The target is MTEF1 (MTERF1), a chloroplast transcription termination factor from Arabidopsis thaliana. The site in question is mostly helical, with a short stretch of loop.

Target sequence: AGETSDTGILFREKLIYLQDLNVDPHKALRVNPSLRSAPISSVVSVETLLSSTGLSRPAVGRILDMFPDLLTSDPESEILPVLRFLSNEISISEQDIPKSISRCPRLLISSVDYQLRPALTFLKTLGFVGRDTITSRNTVLLVSNVERTLIPKIEYLEEGLGFTREEVAKMVVRSPALLTYSVDNNLVPKVEFFIEEMRGDVKELKRFPQYFSFSLERKIKPRHRLLKEHGILMPLSEMLKVSDGQFNHWLLELRLRSAERR

Starting antibody Fv: VH: QVQLVESGGGVVRPGRSLRLSCAASGFTFSSYGINWVRQAPGKGLEWVAIISYDGSNKYYRDSVKGRFTISRDDSKNTLYLQMNSLRTEDTAVYYCARHPYLWSGYKPYGMDVWGLGTTVTVSS VL: DIVMTQSPLSLSVTPGEPASISCRSSQSLLHSNGYNYLDWYLQKPGHSPQLLIYLGSNRASGVPDRFSGSGSGTEYTLKISRVEAEDVGVYYCMQALQTPFTFGQGTKLEIK

Backbone model:
């Protein structure tokens, strides 16, 4: 231990330290009451381990503000095992480890044995292996609970869209972001709009799973409305893969061609 | 409790038809693919057909293709096997077996629940 | 069609002794995802088949620890570390890699 418990002066020094890291002290103490009694040396040792991976001080601050429980974690027993998992089992290069952590800070508060490794094992059954293995860009899949999160998304794609397990596995390996979308708040509303309003064929979603990455309100609905107003039928990929400027330009050209023919 | 119960077996002459039923209870039937597996007297197991959870994909062994039709009615939690143009070599005990995809406890494969079987005898 | 060949077809074992059953496939059952699509089933006398092992080595729910599966590619083994009277029946391997799914011929296990 080495330091006295939370006296006024030592407590103020912790608050100043947190503020210098851009960690909100009120939020941190509310989320992690143990921080009040923790020695400042313990908090500094967490920053030191994270910085040693190559994270910038602002990035460390953002991570600690997001997950204040880290401020009182034991670096050797609670954080280092995650870093070893990323390096040894996922084979992420030293250069890419800080990028992976910055993209998914929740990795640092996840159990290797009870969360990360079980998720990796499950993802391998879907085909995340070899060339298609988990990389620093999609480690967010490893922080998803298999039973409560990943399986329900797979089952929605199988049951709700009528795809085979093999088809769903190929879809998610090709488009891993599918496993990050909420069933209720993303997949379902977009499927309902596609089937009911756009009168689409579900098999097109298998060929263009990127449909689910586009905003329903800002892109899918407005473009569908414009195409419907002009009586135009278009595949999803042509409808959605172009910028707003390109889409509007193409629509104008099509309308001009239609007017010339009349 | 999770359960599958076959019915509809019987004794018929060659060339006739039978329809087997497999009633499911204790689980969400529409979440699973279901197999028919048969066993001739004194012989080993032989896979016959599978239907996907939504009924859109059906696969058959070659010896029954064109004669047997697998189907499901999810409103009744029931799987069917329509067997036409029956032959003596179709004589067997017929089992239905649940195929747990990605659902049950990280075990996406294996036929984990079997019915008790129904006997089909095709003899002249 | 993938042909599955079991060996031996019949096995007599003294209670408490180990038993080993081999299964060979005509082509690899190893999928590019790293799993072997090989299941083991037991059919006890007068009963329906029951799942013992899936994906080559995973025990099904409720299956005792004395059962273990191993192997890869085209060769697989089911081991029973200490055979008990309740283990009597016919053991089948089955490939689940592609339709038509195919079983081995079966291995009848008896107690001496």

Numbering runs sequentially along each chain, and the contact partners named for antibody residues always belong to the target. All structures and changes in binding come from computation, not experiment.

## Mutant 1

What follows from glutamine in place of heavy-chain Asp54, serine in place of Asn57, asparagine in place of Leu102 and histidine in place of Tyr106, all on that chain? The reference, meaning the best design so far, is the starting antibody, which has no reliable placement on the target.

Predicted binding stays just as poor. The mutant cannot be placed either, and its edits are dropped.

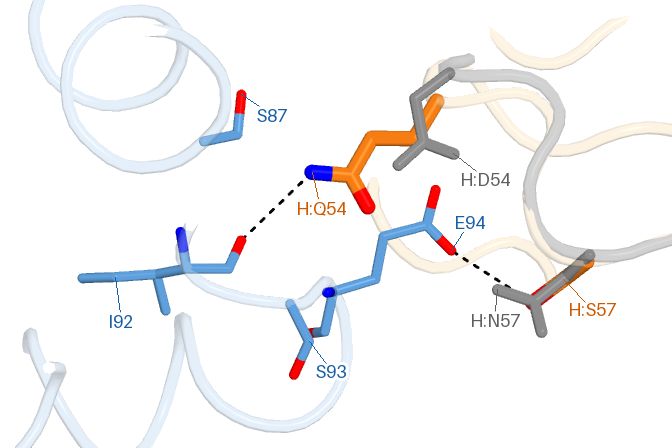
Heavy-chain Gln54 and Ser57 near target Ser87 and Glu94, with the old binder overlaid on the new pose, old side chains gray, new ones orange and target residues blue. These views use one predicted model apiece and draw its polar contacts as dashes; the text counts only contacts that most of the models share.

## Mutant 2

How does the heavy chain fare with asparagine in place of Ser31, alanine in place of Gly33 and threonine in place of Pro108? None of the old residues has assignable contacts.

By the model, the mutant is no more likely to bind. Its position remains uncertain, and the reference stands.

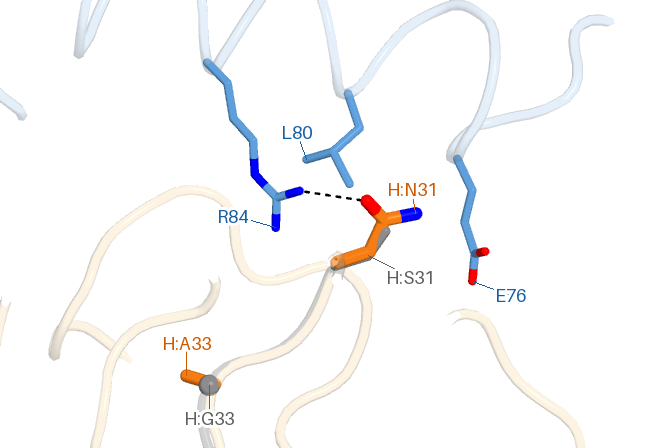
Heavy-chain Asn31 and Ala33 near target Glu76, Leu80 and Arg84, old binder overlaid.

## Mutant 3

What about valine in place of Ser31, isoleucine in place of Leu102 and histidine in place of Trp103, again in the starting heavy chain?

This is expected to be an equally poor binder. There is no dependable interface to interpret, and nothing is kept.

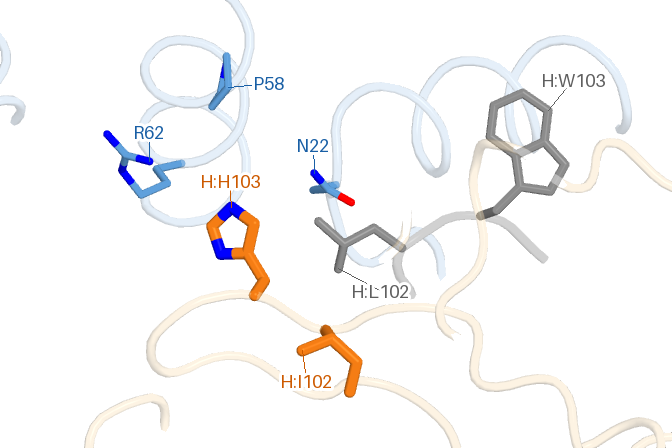
Heavy-chain His103 and Ile102 near target Asn22, Pro58 and Arg62, old binder overlaid.

## Mutant 4

Suppose the heavy chain takes arginine in place of Pro100, phenylalanine in place of Leu102 and threonine in place of Pro108, alongside tyrosine in place of light-chain Asn58. What happens?

Predicted binding is stronger, and this mutant becomes the reference. A defined pose appears, with light-chain Tyr58 lying against target Val44 and Glu47 and hydrogen-bonding to Glu47 and Arg57. Tyrosine suits such a mixed patch, offering both a ring and a hydroxyl. Heavy-chain Arg100 hydrogen-bonds to Ser45, while heavy-chain Phe102 and Thr108 have no lasting partners. Removing two prolines may also reshape CDR-H3, so no single edit can be credited.

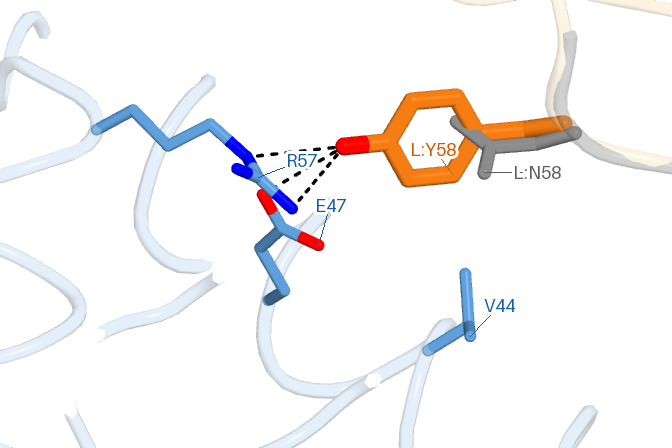
Light-chain Tyr58 with target Val44, Glu47 and Arg57, old binder overlaid.

## Mutant 5

What comes of asparagine in place of heavy-chain Ser31, with tryptophan in place of both heavy-chain Tyr53 and light-chain Leu55? The serine rests on Leu80 and hydrogen-bonds to Arg84, the tyrosine hydrogen-bonds to Ser87, and the leucine makes no consistent contact.

Predicted binding is about the same, and the reference stays. The pose becomes uncertain, however, so contacts cannot explain the tie.

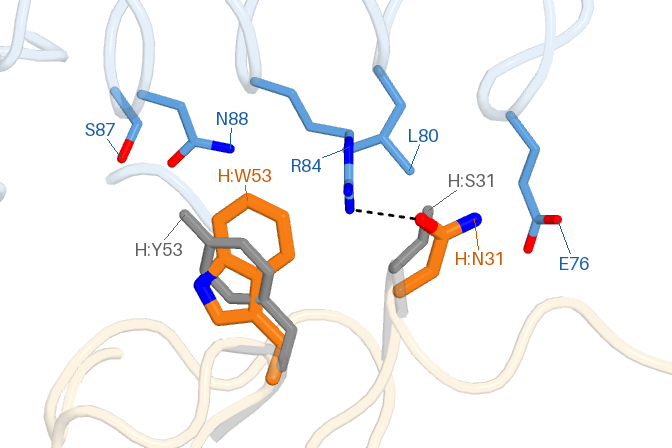
Heavy-chain Asn31 and Trp53 with target Leu80, Arg84 and Ser87.

## Mutant 6

What does asparagine in place of heavy-chain Ser31 do alone, where the serine meets Leu80 and Arg84?

The edit is expected to help and is carried forward. Asparagine retains the packing against Leu80 and the hydrogen bond to Arg84, while heavy-chain Tyr101 and light-chain Tyr54 lose contacts with Thr48. The longer amide may reach its partner more comfortably, but the contacts do not explain the gain.

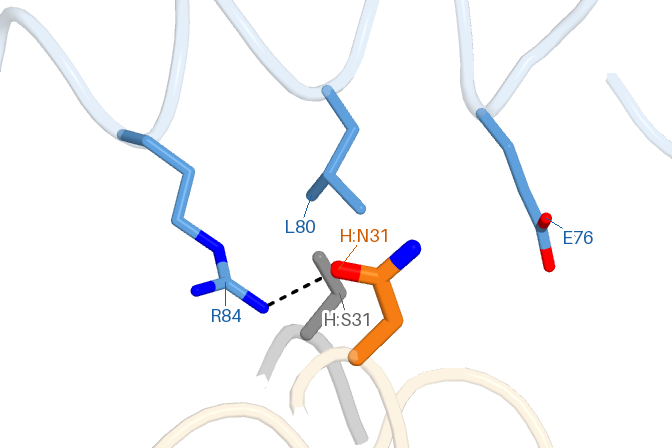
Heavy-chain Asn31 with target Glu76, Leu80 and Arg84.

## Mutant 7

Heavy-chain Tyr101 sits against Leu49 and Pro75. What is the effect of tryptophan in its place?

The modelled interface is about as good as before, and the edit is left behind. Tryptophan keeps both partners, adds Ser45 and Thr48, and hydrogen-bonds to the latter. Its neighbours gain contacts too, although heavy-chain Tyr106 leaves Glu94. More contact need not mean stronger predicted binding.

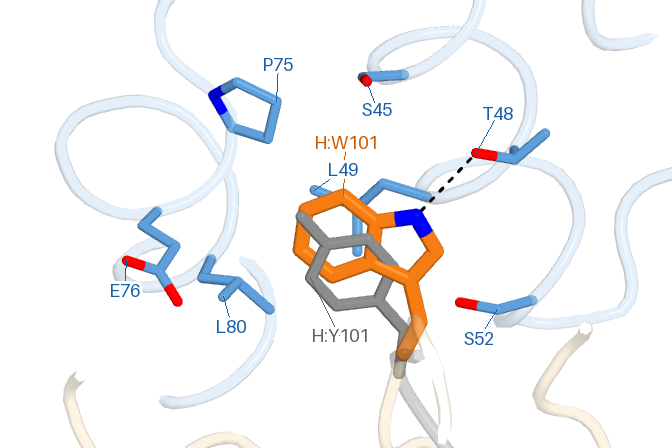
Heavy-chain Trp101 with target Ser45, Thr48, Leu49 and Pro75.

## Mutant 8

How does tryptophan in place of heavy-chain Tyr53 fare by itself? In this reference, the tyrosine leans on Arg84.

The mutant is expected to be a far weaker binder and is discarded. It has no trustworthy pose, so the cause is unclear, though the larger ring may not fit beside that target helix.

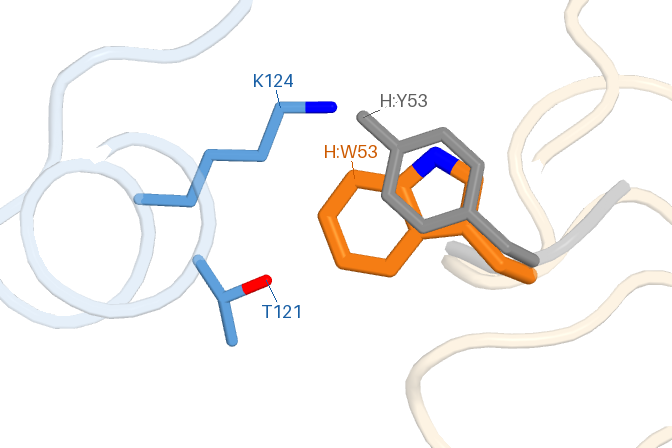
Heavy-chain Trp53 near target Thr121 and Lys124, old binder overlaid.

## Mutant 9

And what of tryptophan in place of light-chain Leu55, which only grazes Thr48?

By the model, this mutant is far less likely to bind, so leucine stays. The pose is again unresolved, perhaps because added bulk disturbs the fit. Mutant 5 carried both this tryptophan and the previous one, yet tied with an earlier reference, showing how a combination can conceal its parts' effects.

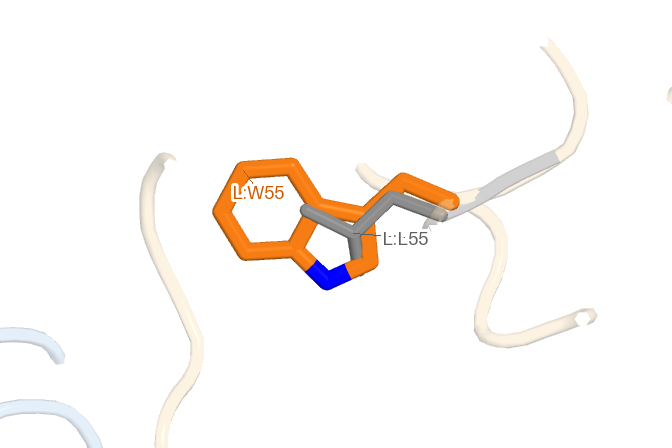
Light-chain Trp55 with the old binder overlaid and no target residue near enough to draw.

## Mutant 10

What happens with alanine in place of heavy-chain Arg100 and leucine in place of heavy-chain Tyr106? The arginine now just brushes Ser45 and Thr48, while the tyrosine lies against Thr53, Gly54 and Glu94.

The modelled interface improves, and both edits enter the reference. Neither new residue holds a target contact, and light-chain Asn33 loses its packing with Ser56 and its backbone hydrogen bond to Arg57. The contacts therefore offer no explanation. Smaller side chains may let CDR-H3 settle more easily, but the edits' shares cannot be separated.

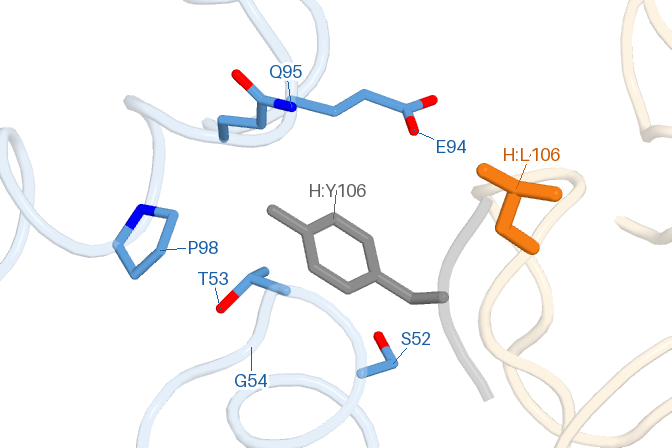
Heavy-chain Leu106 with target Thr53, Gly54 and Glu94.

## Mutant 11

What results from phenylalanine in place of heavy-chain Tyr109 and tryptophan in place of light-chain Leu55? The tyrosine packs against Ser52, and the leucine skims Thr48 and Ser51.

Predicted binding is weaker, and neither edit is kept. Phenylalanine meets Thr48 and Ser52, tryptophan meets Thr48 and Ser51, and backbone hydrogen bonds appear elsewhere, but heavy-chain Trp103 loses Leu83. Given mutant 9, the new tryptophan is a plausible cause, though the lost hydroxyl could also matter beside these polar residues.

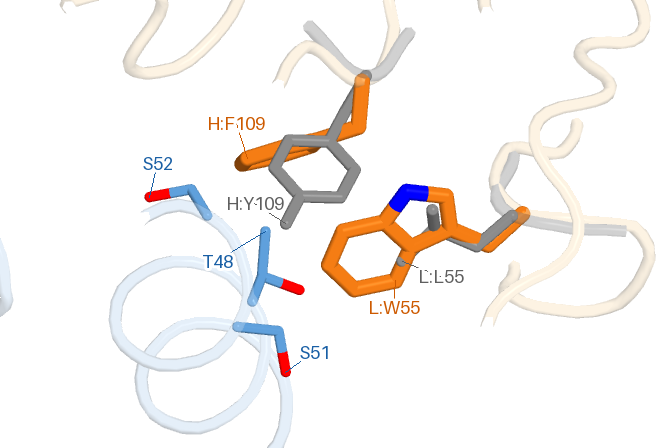
Heavy-chain Phe109 and light-chain Trp55 with target Thr48, Ser51 and Ser52.

## Mutant 12

Heavy-chain Trp103 hydrogen-bonds to Ser52 and spreads across Thr53, Leu80, Leu83, Ser87 and Ile97. What does phenylalanine do in its place?

The edit is expected to make little difference, so tryptophan remains. The smaller ring gives up the hydrogen bond and both leucines, touching Thr53, Ser87, Glu94 and Ile97. Heavy-chain Tyr101 loses Pro75, but heavy-chain Phe102 picks up Leu80, Leu83 and Arg84, suggesting that one aromatic neighbour can cover for another.

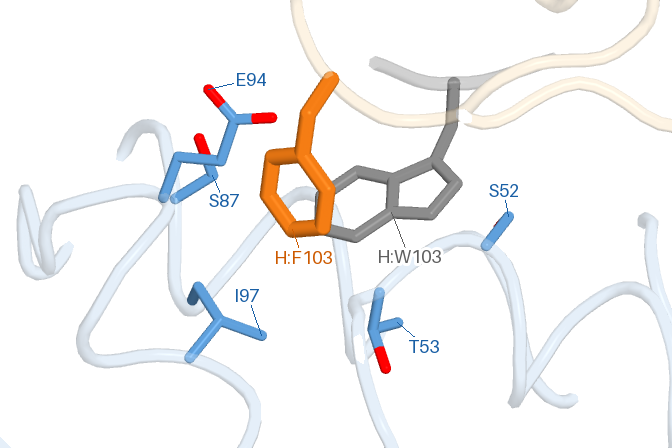
Heavy-chain Phe103 with target Thr53, Ser87, Glu94 and Ile97, old binder overlaid.

## Mutant 13

What follows from threonine in place of heavy-chain Tyr101, whose ring contacts Leu49 and Pro75?

The mutant is expected to be a slightly stronger binder and becomes the reference. Threonine only lightly touches Thr48, Leu49 and Ser52, but heavy-chain Phe102 now packs against Pro75, Glu76 and Leu80. Heavy-chain Tyr32 lets go of Glu76, and heavy-chain Trp103 of Ile97. Since tryptophan here brought no gain, a large ring seems dispensable, and removing it may make room for the neighbouring phenylalanine.

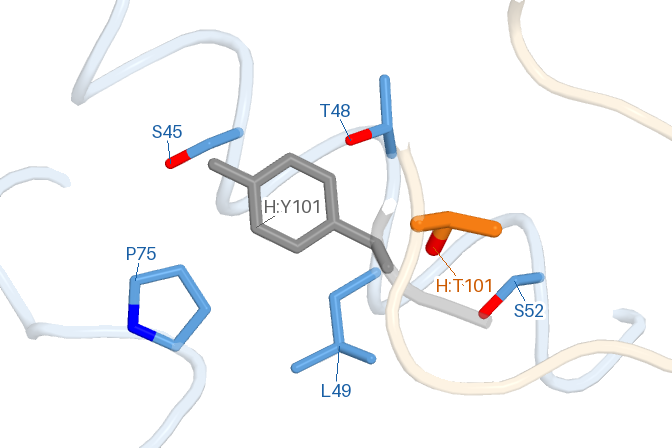
Heavy-chain Thr101 with target Thr48, Leu49, Ser52 and Pro75.

## Mutant 14

How do asparagine in place of heavy-chain Thr28, histidine in place of heavy-chain Trp103 and arginine in place of light-chain Tyr58 fare together? The threonine hydrogen-bonds to Glu76. The tryptophan has a backbone hydrogen bond with Ser52 and covers Thr53, Leu80, Leu83, Arg84 and Ser87. The tyrosine engages Val44, Glu47 and Arg57.

Predicted binding is far weaker, and the edits are dropped. No dependable pose survives. Histidine may be too polar for the leucines, and arginine may be repelled by target Arg57, but no edit can be singled out.

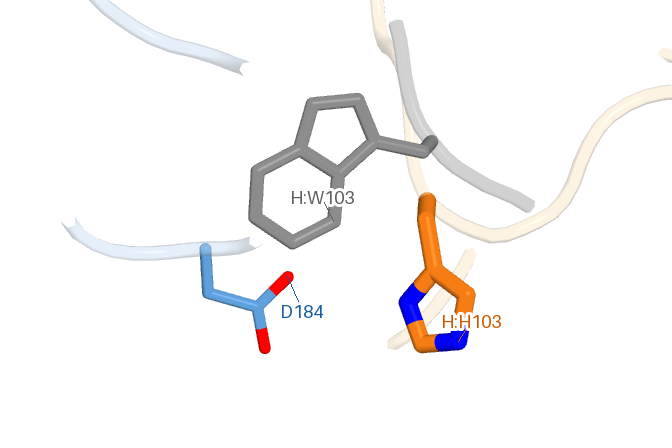
Heavy-chain His103 near target Asp184, old binder overlaid.

## Mutant 15

What does tryptophan in place of both heavy-chain Tyr53 and light-chain Leu55 do in this reference? The old residues make only glancing contact, with Arg84 and Thr48 respectively.

The pair is expected to hurt greatly and is not kept. The antibody can no longer be placed reliably, as with each edit alone. A light contact apparently does not imply spare room.

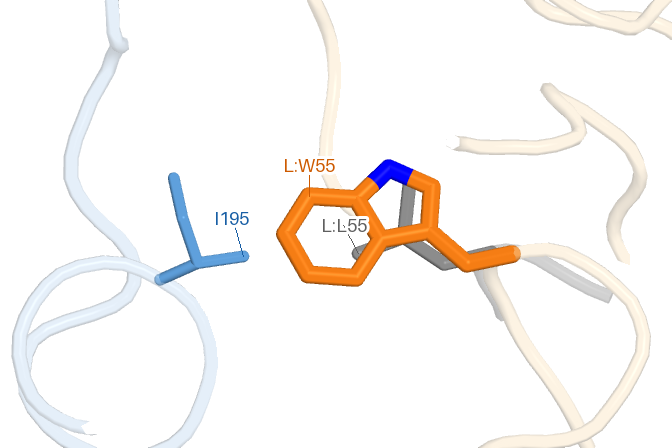
Light-chain Trp55 near target Ile195, old binder overlaid.

## Mutant 16

What if the heavy chain carries aspartate in place of Ser30, asparagine in place of Asp54 and lysine in place of Leu106? The serine just reaches Arg84, and the others have no regular partners.

The modelled interface deteriorates sharply, leaving the reference unchanged. In a shifted pose, the aspartate grazes Arg84, the lysine grazes Glu76, and heavy-chain Asn54 and Tyr53 each hydrogen-bond to Ser87 and Asn88. Heavy-chain Thr28 and Asn31 lose their hydrogen bonds to Glu76, and heavy-chain Phe102 leaves Pro75. All three edits alter charge, which may draw the antibody out of a better arrangement.

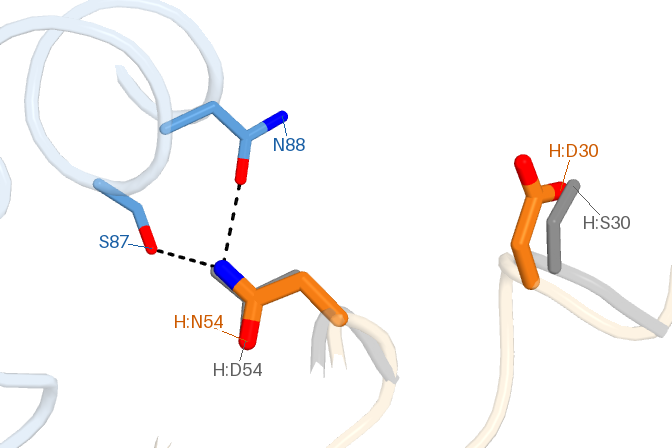
Heavy-chain Asn54 and Asp30 with target Ser87 and Asn88, old binder overlaid.

## What the target asks of a binder

The best design overall is mutant 13: VH: QVQLVESGGGVVRPGRSLRLSCAASGFTFSNYGINWVRQAPGKGLEWVAIISYDGSNKYYRDSVKGRFTISRDDSKNTLYLQMNSLRTEDTAVYYCARHATFWSGLKTYGMDVWGLGTTVTVSS VL: DIVMTQSPLSLSVTPGEPASISCRSSQSLLHSNGYNYLDWYLQKPGHSPQLLIYLGSYRASGVPDRFSGSGSGTEYTLKISRVEAEDVGVYYCMQALQTPFTFGQGTKLEIK

It differs from the start by heavy-chain Asn31, Ala100, Thr101, Phe102, Leu106 and Thr108, and light-chain Tyr58. Its predicted binding is far stronger than the starting antibody's, with moderate confidence in the interface.

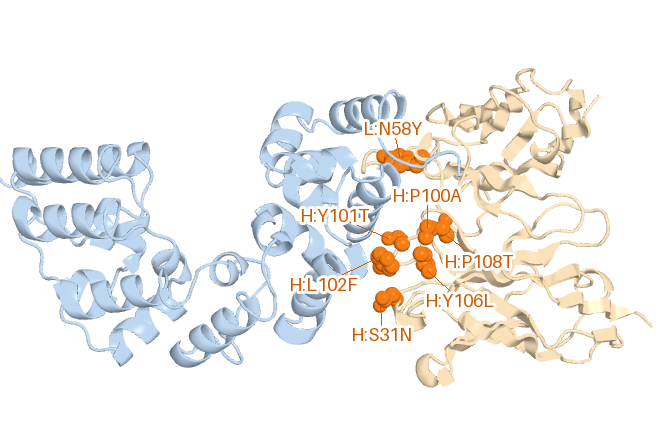
The final complex, with the target pale blue, the binder pale orange and side chains that differ from the start as orange spheres.

The predictions favor hydrophobic aromatic rings at heavy-chain positions 102 and 103, covering target Leu49, Pro75, Leu80 and Leu83, with tryptophan and phenylalanine serving about equally at 103. Beside them, they favor neutral hydrogen-bonding side chains: heavy-chain Thr28 for Glu76, and heavy-chain Asn31 for Glu76 and Arg84.

Tyrosines carry the more polar part of the modelled site. Light-chain Tyr35 and Tyr58 engage Glu47 and Arg57, light-chain Tyr54 rests on Thr48, and heavy-chain Tyr109 hydrogen-bonds to Ser51. Light-chain Asn33 pairs its backbone with that of target Arg57.

Large side chains appear unnecessary at heavy-chain positions 100, 101 and 106. The predictions disfavor tryptophan at heavy-chain position 53 or light-chain position 55, combined edits that replace heavy-chain Trp103 and light-chain Tyr58 with more polar residues, and combined charge changes that cost the hydrogen bonds to target Glu76.